Editing a minibinder against a GAF domain-containing protein

The target was a GAF domain-containing protein from Lactobacillaceae.

Target sequence: MTPIDSLLPAQLAALSEGETNPITIMANASALLFHALDAVNWAGVYLFSARTGTLDLGPFNGEVACTHIEPGKGVVGTAYAKNQALRVPDVHQFAGHIACDAASNAEIVLPLRHAGQVFGILDIDSTTFDRFSEADEQVLGKFADCLADSLDAATLAKVY

Starting binder: MTPAERRLRTYIRFFRESTSKYRRAQRILASGKASPEEAERLRRLARIDLLVAQATRERIEAAQ

Backbone model:
């Protein structure tokens, strides 16, 4: 299995430099992941909205997806509620899985945090079982941290 | 480090990464070994590196 390119966080940082529009930043983050990673069928962001009380669909690449996910529900909702990355080798064995895309077999989710507080989730699906290794999680964790650092909470509040 | 110096280093880094990946892909194809999938993967990653370098170059030029 080919390791995920360790340059991904630096690529995102370079594309995000000087950018203040959070939609632009998240859109490019999704495109980077979707095109750089093998066997990925979905890559995108969910953001917590106080207005809806749910994790709402943000920018993504892939098939149409669930638009609202409750904290604690599914892989995304569980990662949000636990403030914890989850690497799921088989989504069909995950208790409470929300099947937004029937083609997805593996999933990794990473919290987006400001000062330790999760405000969103980076969500990546694969059609390949056990697609994401511990080494992949380390690279994607750095990517998620870079993404969260690039997003301004006050500007996000104006959009969500 | 100044923003101009940082942008120049970023441009050089990703331009060099792109060139390196294209050269590696070319060597795979020239060898005649059965791994065209790895060469295609490297070309795709090299294209991403080049796009990052080009975006950085545009910022350098806009600041002039």
């Amino acid at each position: 299995m080919t390791p995920i390119d360790s340059l991904l966080p630096a690529q995102l940082a370079a594309l995000s430099e000087g950018e203040t529009n959070p939609i632009t930043i998240m859109a490019n983050a999704s495109a980077l992941l979707f095109h750089a990673l093998d066997a990925v069928n979905w890559a995108g962001v969910y953001l917590f909205s106080a207005r809806t009380g749910t994790l709402d669909l943000g920018p993504f690449n892939g098939e149409v997806a669930c638009t609202h996910i409750e904290p604690g529900k599914g892989v995304v909702g569980t990662a949000y509620a636990k403030n914890q990355a989850l690497r799921v080798p088989d989504v069909h064995q995950f208790a409470g899985h929300i099947a937004c895309d029937a083609a997805s077999n593996a999933e990794i989710v990473l919290p987006l945090r400001h000062a330790g507080q999760v405000f969103g989730i980076l969500d990546i699906d694969s059609t390949t079982f056990d697609r994401f290794s511990e080494a992949d999680e380390q690279v994607l964790g750095k990517f998620a941290d870079c993404l969260a650092d690039s997003l301004d909470a006050a500007t996000l509040a104006k959009v969500y | 480090m100044t923003p101009a110096e940082r942008r120049l280093r970023t441009y050089i880094r990703f331009f060099r990464e792109s060139t390196s990946k294209y050269r590696r892909a070319q060597r795979i194809l020239a060898s005649g070994k059965a791994s065209p999938e790895e060469a295609e993967r490297l070309r795709r990653l090299a294209r991403i590196d080049l796009l990052v370098a080009q975006a950085t170059r545009e910022r350098i030029e806009a600041a002039q």

All structures and binding outcomes here are computational predictions, and none comes from an assay.

1. The binder edits S31T/A55H/T56V were predicted to boost binding. On helix 2, A55 had only grazed target L15, whereas the larger histidine packed against it and hydrogen-bonded to its backbone. That plausibly outweighed the loss of binder R59's hydrogen bond to the target A14 backbone, although the edits were not separated. V56 brushed target A14 as threonine had, and position 31 made no lasting contact. This variant became the current lead.

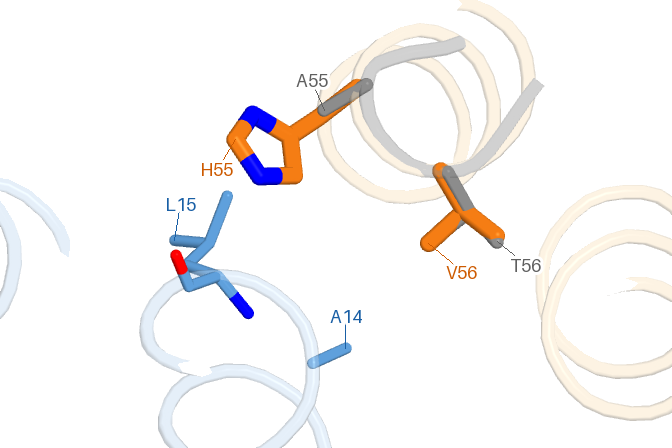
A55H/T56V beside target A14 and L15, with old side chains in gray, new ones in orange and target residues in blue. Each close-up shows one of several predicted models, with close polar atoms joined by dashes; the discussion ignores those that don't recur across predictions.

2. With F14T/R41K/I48F/V52Y, the modelled interaction got much weaker, and no reliable binding pose emerged. In the current lead, F14 lay against target A10 and Q11, R41 paired with target D38, I48 rested on target H35 and A36, and V52 met target Q11 and L15. Removing the ring at 14 while adding bulk at 48 and 52 may have spoiled that fit.

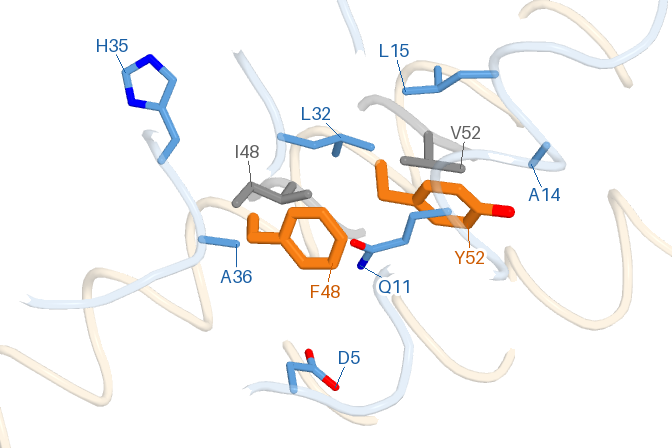
I48F/V52Y laid onto the earlier design's pose, near target Q11, L15, H35 and A36.

3. F14W/K21S/I48L was predicted to diminish binding sharply. Tryptophan kept the packing on target A10 and Q11 and reached A14, but serine gave up K21's salt bridge to target D5. L48 met target L32 and A36 instead of H35 and A36. Binder R7 also lost its salt bridge to target E17, and H55 its backbone hydrogen bond. New contacts from binder T10 to target A13 and E17 apparently did not compensate.

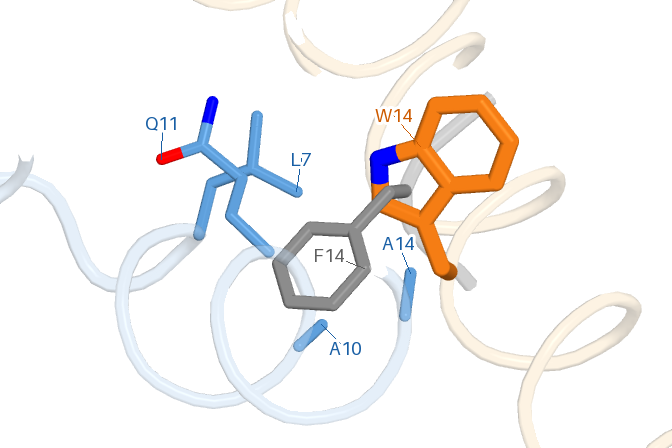
F14W with target L7, A10, Q11 and A14, the old binder laid onto the new pose.

4. I48M/H55L/V56W made the modelled interaction far weaker. Methionine added target L32 to the packing at 48, and W56 lay against target A14 and E17, with a hydrogen bond to the A14 backbone. L55 still touched target L15, but its side chain could not hydrogen-bond, and binder R7 lost its salt bridge to target E17. Those polar losses may have mattered, though the contacts did not readily explain so large a drop.

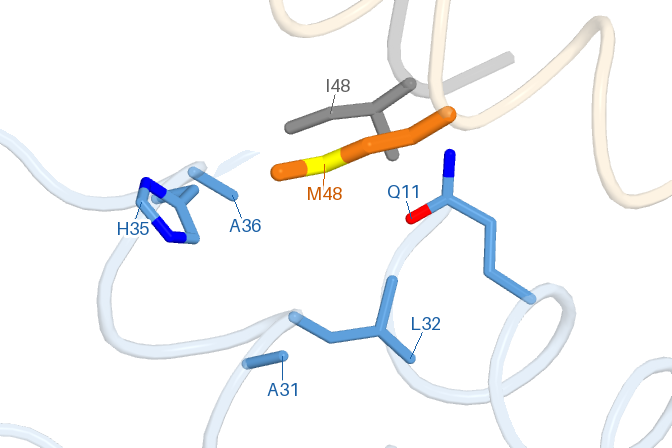
I48M among target Q11, L32, H35 and A36.

5. F14R/L45P/I48M/D49L was predicted to weaken binding greatly, and the binder could not be placed with confidence. Arginine put a charge where F14 had covered target A10 and Q11, while proline replaced the leucine resting on target A36 and probably disturbed helix 2. The effects of changing I48, beside target H35 and A36, and D49, which had hydrogen-bonded to target Q11, could not be told apart from these.

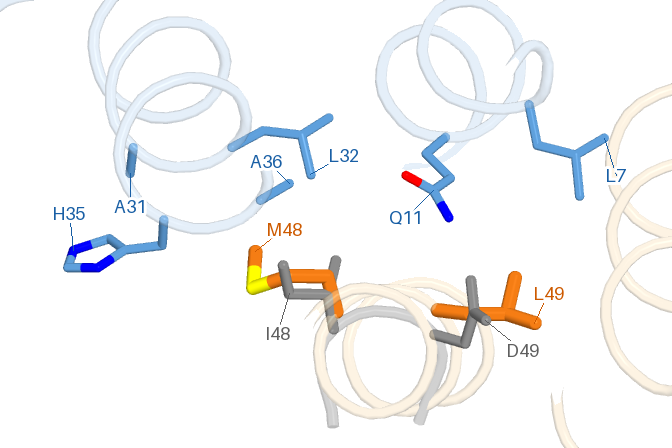
I48M/D49L near target L7, Q11, L32, H35 and A36.

6. After K21Y/L45F/D49I/R59K, the modelled interaction got weaker. Y21 made a hydrogen bond to target D5 in place of a salt bridge, F45 stayed on target A36, and I49 exchanged the hydrogen bond to target Q11 for packing against L7. Where R59 had paired with target E19, lysine hydrogen-bonded to the backbone of target A14, L15 and E17, and binder H55 lost its own backbone bond. The missing charge at 21 or the extra bulk at 45 could have outweighed the gains.

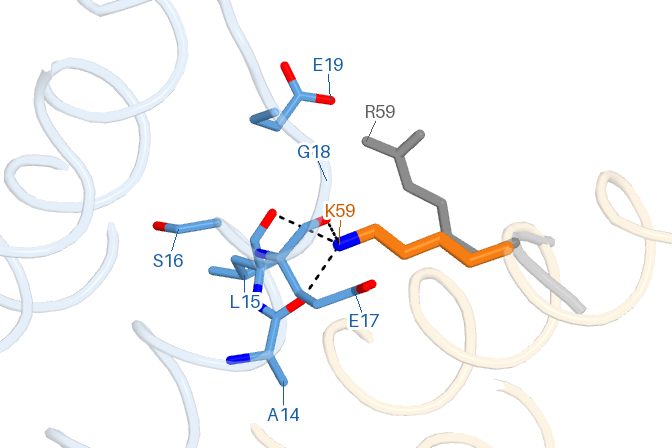
R59K beside the target stretch from A14 to E19.

7. For F14K/E17K/R44P, predicted binding fell steeply, with no dependable pose. Binder F14 had packed against target A10 and Q11, binder E17 against target L7, and R44 had engaged the target H35 backbone and D38. Proline has no backbone NH to continue a helix's hydrogen bonds, so a distorted helix 2 was one possible cause, and the loss of the aromatic ring another.

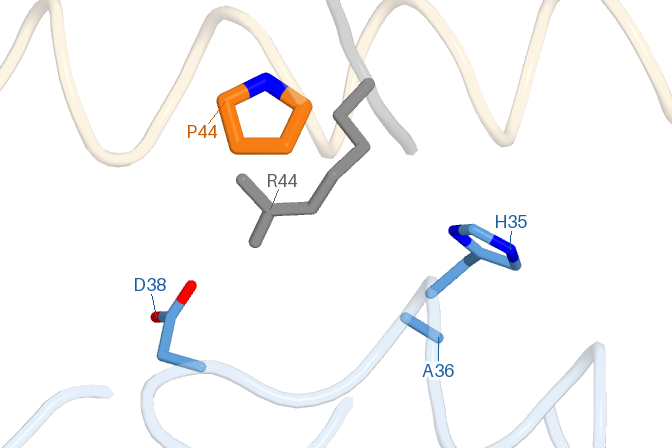
R44P laid onto the earlier design's pose, near target H35, A36 and D38.

8. Q26D/D49L/R59K was predicted to strengthen binding. Leucine replaced D49's hydrogen bond to target Q11 with packing against L7 and Q11, which suggested that this partly nonpolar patch suited a hydrocarbon side chain. K59 left arginine's pairing with target E19, hydrogen-bonded to the backbone of target A14, L15 and E17, and formed a salt bridge with E17. Carbonyls exposed at the end of a helix are natural partners for an ammonium group.

Binder F14 also reached target A14 and L45 reached target D5, while H55 lost its backbone bond and position 26 stayed out of contact. Lysine had made the same backbone bonds in step 6, so those alone did not guarantee a gain. All three edits were carried into the current lead.

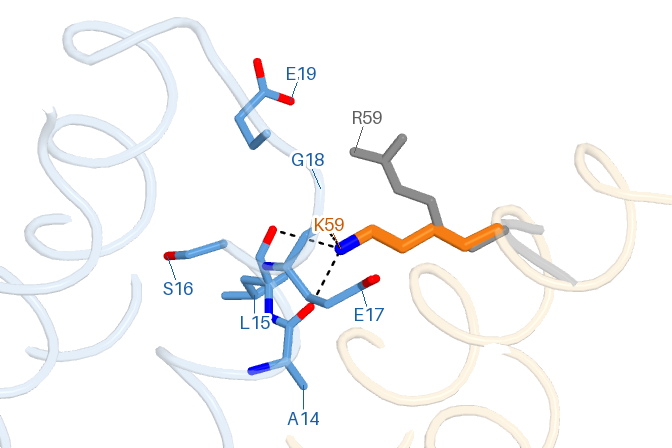
R59K with target A14, L15, E17 and E19.

9. The modelled interaction got much weaker with F14S/R44E/L49V, which yielded no trustworthy pose. Serine was probably too small to cover target A10, Q11 and A14 as F14 had, and valine offered less reach toward target L7 and Q11. R44E reversed the charge that had paired with target D38, possibly turning attraction into repulsion.

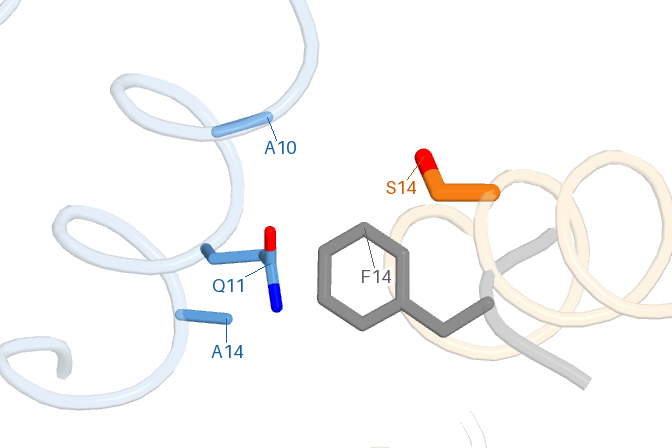
F14S laid onto the earlier design's pose, beside target A10, Q11 and A14.

10. F14Y/E17Y/K21L/L49E was predicted to diminish binding greatly, and the binder's placement became uncertain. L21 could not keep the salt bridge to target D5, and E49 put a charge where leucine had packed against target L7 and Q11. The tyrosines added a hydroxyl to the ring over target A10, Q11 and A14, and bulk near target L7. Any of these could have contributed.

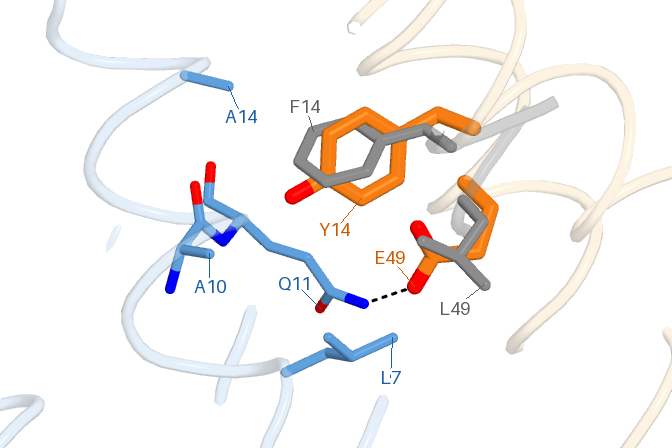
F14Y/L49E near target L7, A10, Q11 and A14.

11. I12R/A30R/S35T left predicted binding essentially unchanged. Binder positions 12 and 30 lay in helix 1 and position 35 in a loop, and none held a persistent contact with the target before or after, consistent with the neutral result. The current lead was kept without these edits.

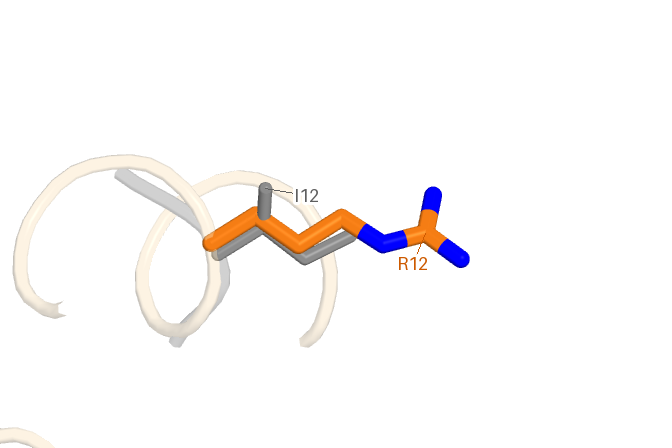
I12R, with no target residue close enough to be drawn.

12. With P3L/L8E/A30R/R44N, the modelled interaction got stronger. Asparagine preserved the hydrogen bond to the target H35 backbone but dropped arginine's salt bridge to target D38. Binder R41 also lost its salt bridge to D38 and its bond to the target P3 backbone. The binder's new L3 only brushed target E17, and E8 and R30 made no stable contact. The contacts did not explain the gain, although removing a proline may have steadied the start of helix 1. This variant became the current lead.

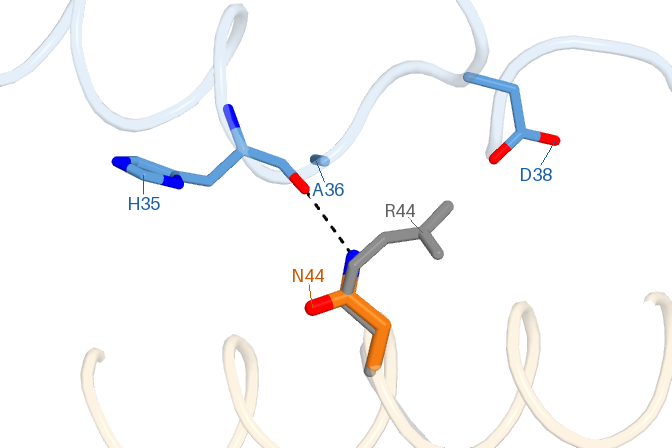
R44N beside target H35, A36 and D38.

13. E38K/R41M/H55Y/K59Y was predicted to weaken binding severely, leaving no well-defined complex. Binder E38 had only skimmed target T2, but R41 had packed against target T2 and D38, and H55 against target L15. Tyrosine at 59 lacked the ammonium group that had engaged the target backbone and E17, a likely part of the loss.

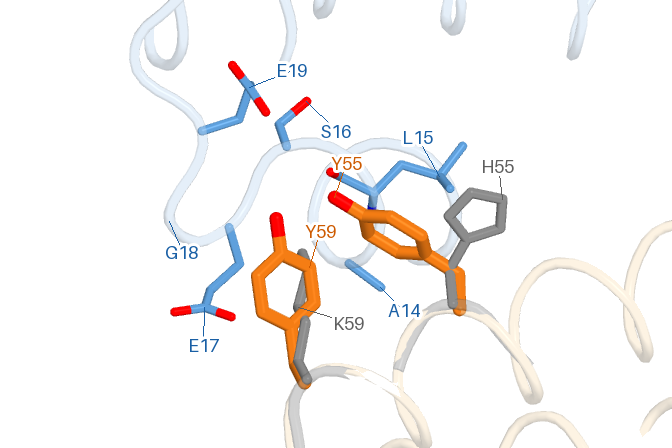
H55Y/K59Y laid onto the earlier design's pose, along target A14 to E19.

14. K21W/I48Y/H55Y/K59W made the modelled interaction far weaker and gave no reliable pose. The tryptophans replaced the lysines that had paired with target D5 and E17. The tyrosines enlarged side chains already in contact with the target, at H35 and A36 for position 48 and L15 for position 55. Lost charge pairing and crowding were both plausible causes.

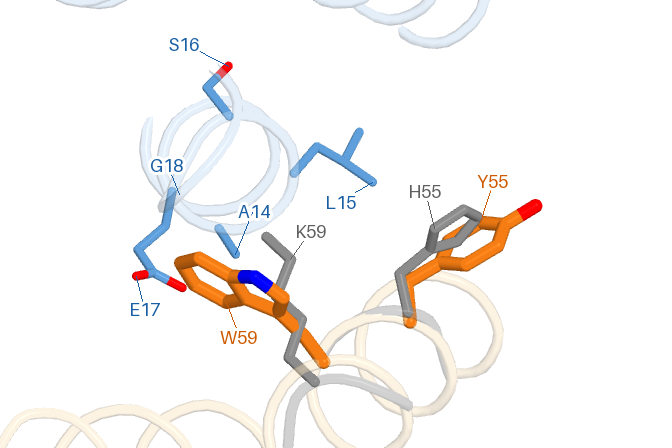
H55Y/K59W laid onto the earlier design's pose, along target A14 to G18.

15. Predicted binding diminished sharply with F14D/E38Q/L45V/K59W, and no convincing bound arrangement was found. Aspartate put a small charged group in place of the ring on target A10, Q11 and A14, and valine shortened the side chain facing target D5 and A36. Tryptophan could not reproduce K59's polar network. These edits seemed likelier causes than E38Q, at the fringe near target T2.

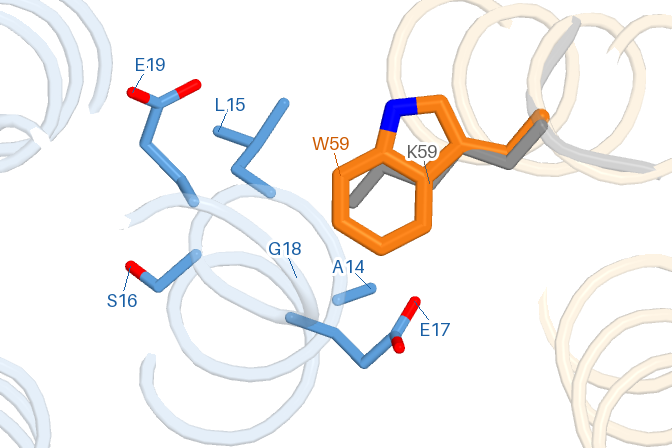
K59W laid onto the earlier design's pose, near target A14, L15 and E17.

16. F14I/R41K/I48V/V56T was predicted to weaken binding greatly, and the pose was unresolved. Although I14 and V48 stayed nonpolar and K41 stayed positive, each was smaller than the residue it replaced. This suggested that size and shape mattered against target A10 and Q11, H35 and A36, or T2 and D38. V56T merely restored the starting residue at a glancing contact with target A14.

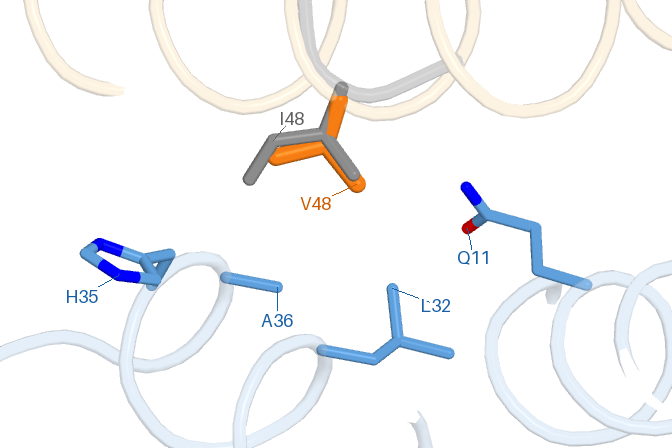
I48V laid onto the earlier design's pose, with target Q11, L32, H35 and A36.

17. After N44R/L45S/K59R, the modelled interaction got much weaker. R44 regained its salt bridge to target D38, but S45 traded packing against target D5 and A36 for a hydrogen bond to D5. R59 kept the bond to the target E17 backbone while losing those to A14 and L15, along with the salt bridge. The restored charge pair apparently could not offset the changes at 45 and 59.

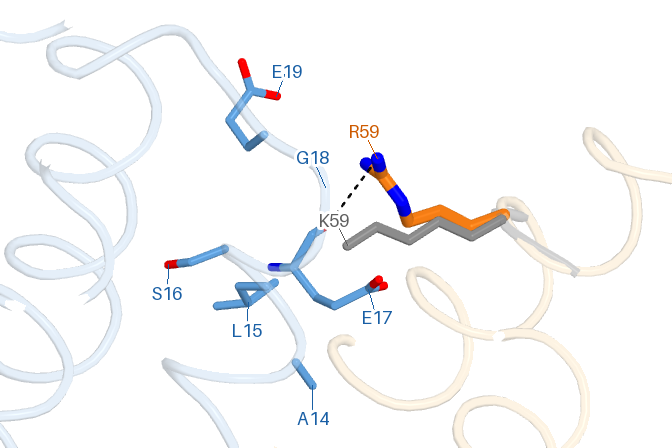
K59R beside target A14, L15, E17 and E19.

18. L3K/R41T/N44H/K59F was predicted to diminish binding heavily, and the binder had no credible placement. L3 had made only light contact with target E17, whereas R41 had rested on target T2 and D38 and N44 had hydrogen-bonded to the target H35 backbone. Phenylalanine offered neither the charge nor the side-chain hydrogen bonds of K59, so both ends of the helix 2 contact surface may have suffered.

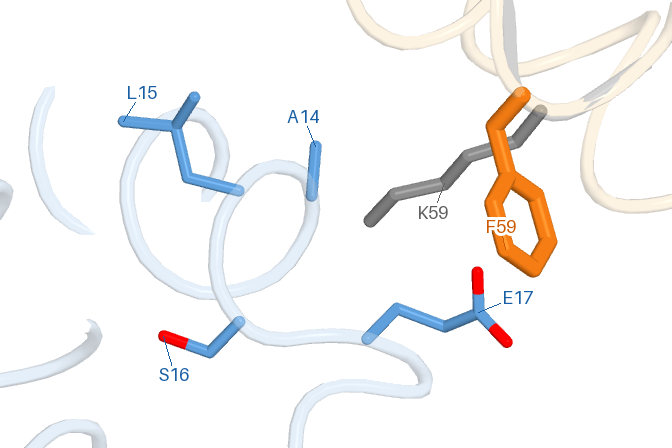
K59F laid onto the earlier design's pose, along target A14 to E17.

The best design came from step 12 and was predicted to bind far more strongly than the start. It carried S31T/A55H/T56V, Q26D/D49L/R59K and P3L/L8E/A30R/R44N.

Final binder: MTLAERRERTYIRFFRESTSKYRRADRILRTGKASPEEAERLRNLARILLLVAQHVREKIEAAQ

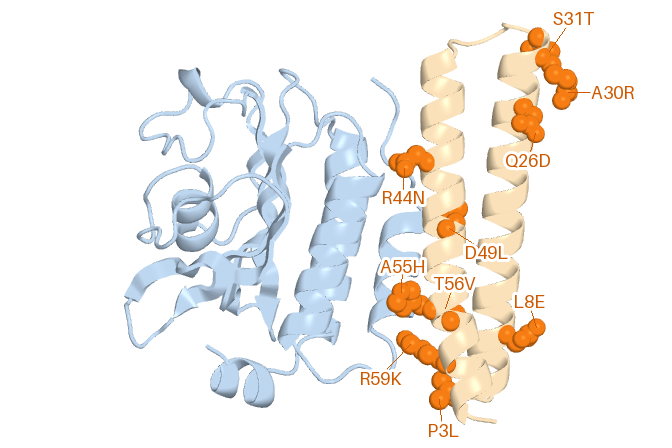
The whole final complex, with the target in pale blue, the binder in pale orange and side chains that differ from the start as orange spheres.

The predictions favored a closely fitted nonpolar center on the binder: F14 over target A10, Q11 and A14, L45 on target D5 and A36, I48 on target H35 and A36, L49 on target L7 and Q11, and V52 on target Q11 and L15. Beside these, binder H55 packed against target L15 and binder E17 against target L7. Around the center they favored positive side chains facing the target's acids, with R7 at target E17, K21 at target D5 and R41 lying against target T2 and D38. Lysine at 59 engaged both target E17 and the backbone of A14, L15 and E17. At 44, a neutral hydrogen-bond donor to the target H35 backbone sufficed.

Predicted binding weakened in every step that replaced binder F14, K21, R41, L45 or I48, put an aromatic residue at 59, or introduced proline into helix 2. Because edits always came in groups, these patterns do not establish the effect of any single one. Overall, the predictions favored keeping the size and shape of the central side chains and the charges around them, and avoiding extra bulk that came at the cost of polar contacts.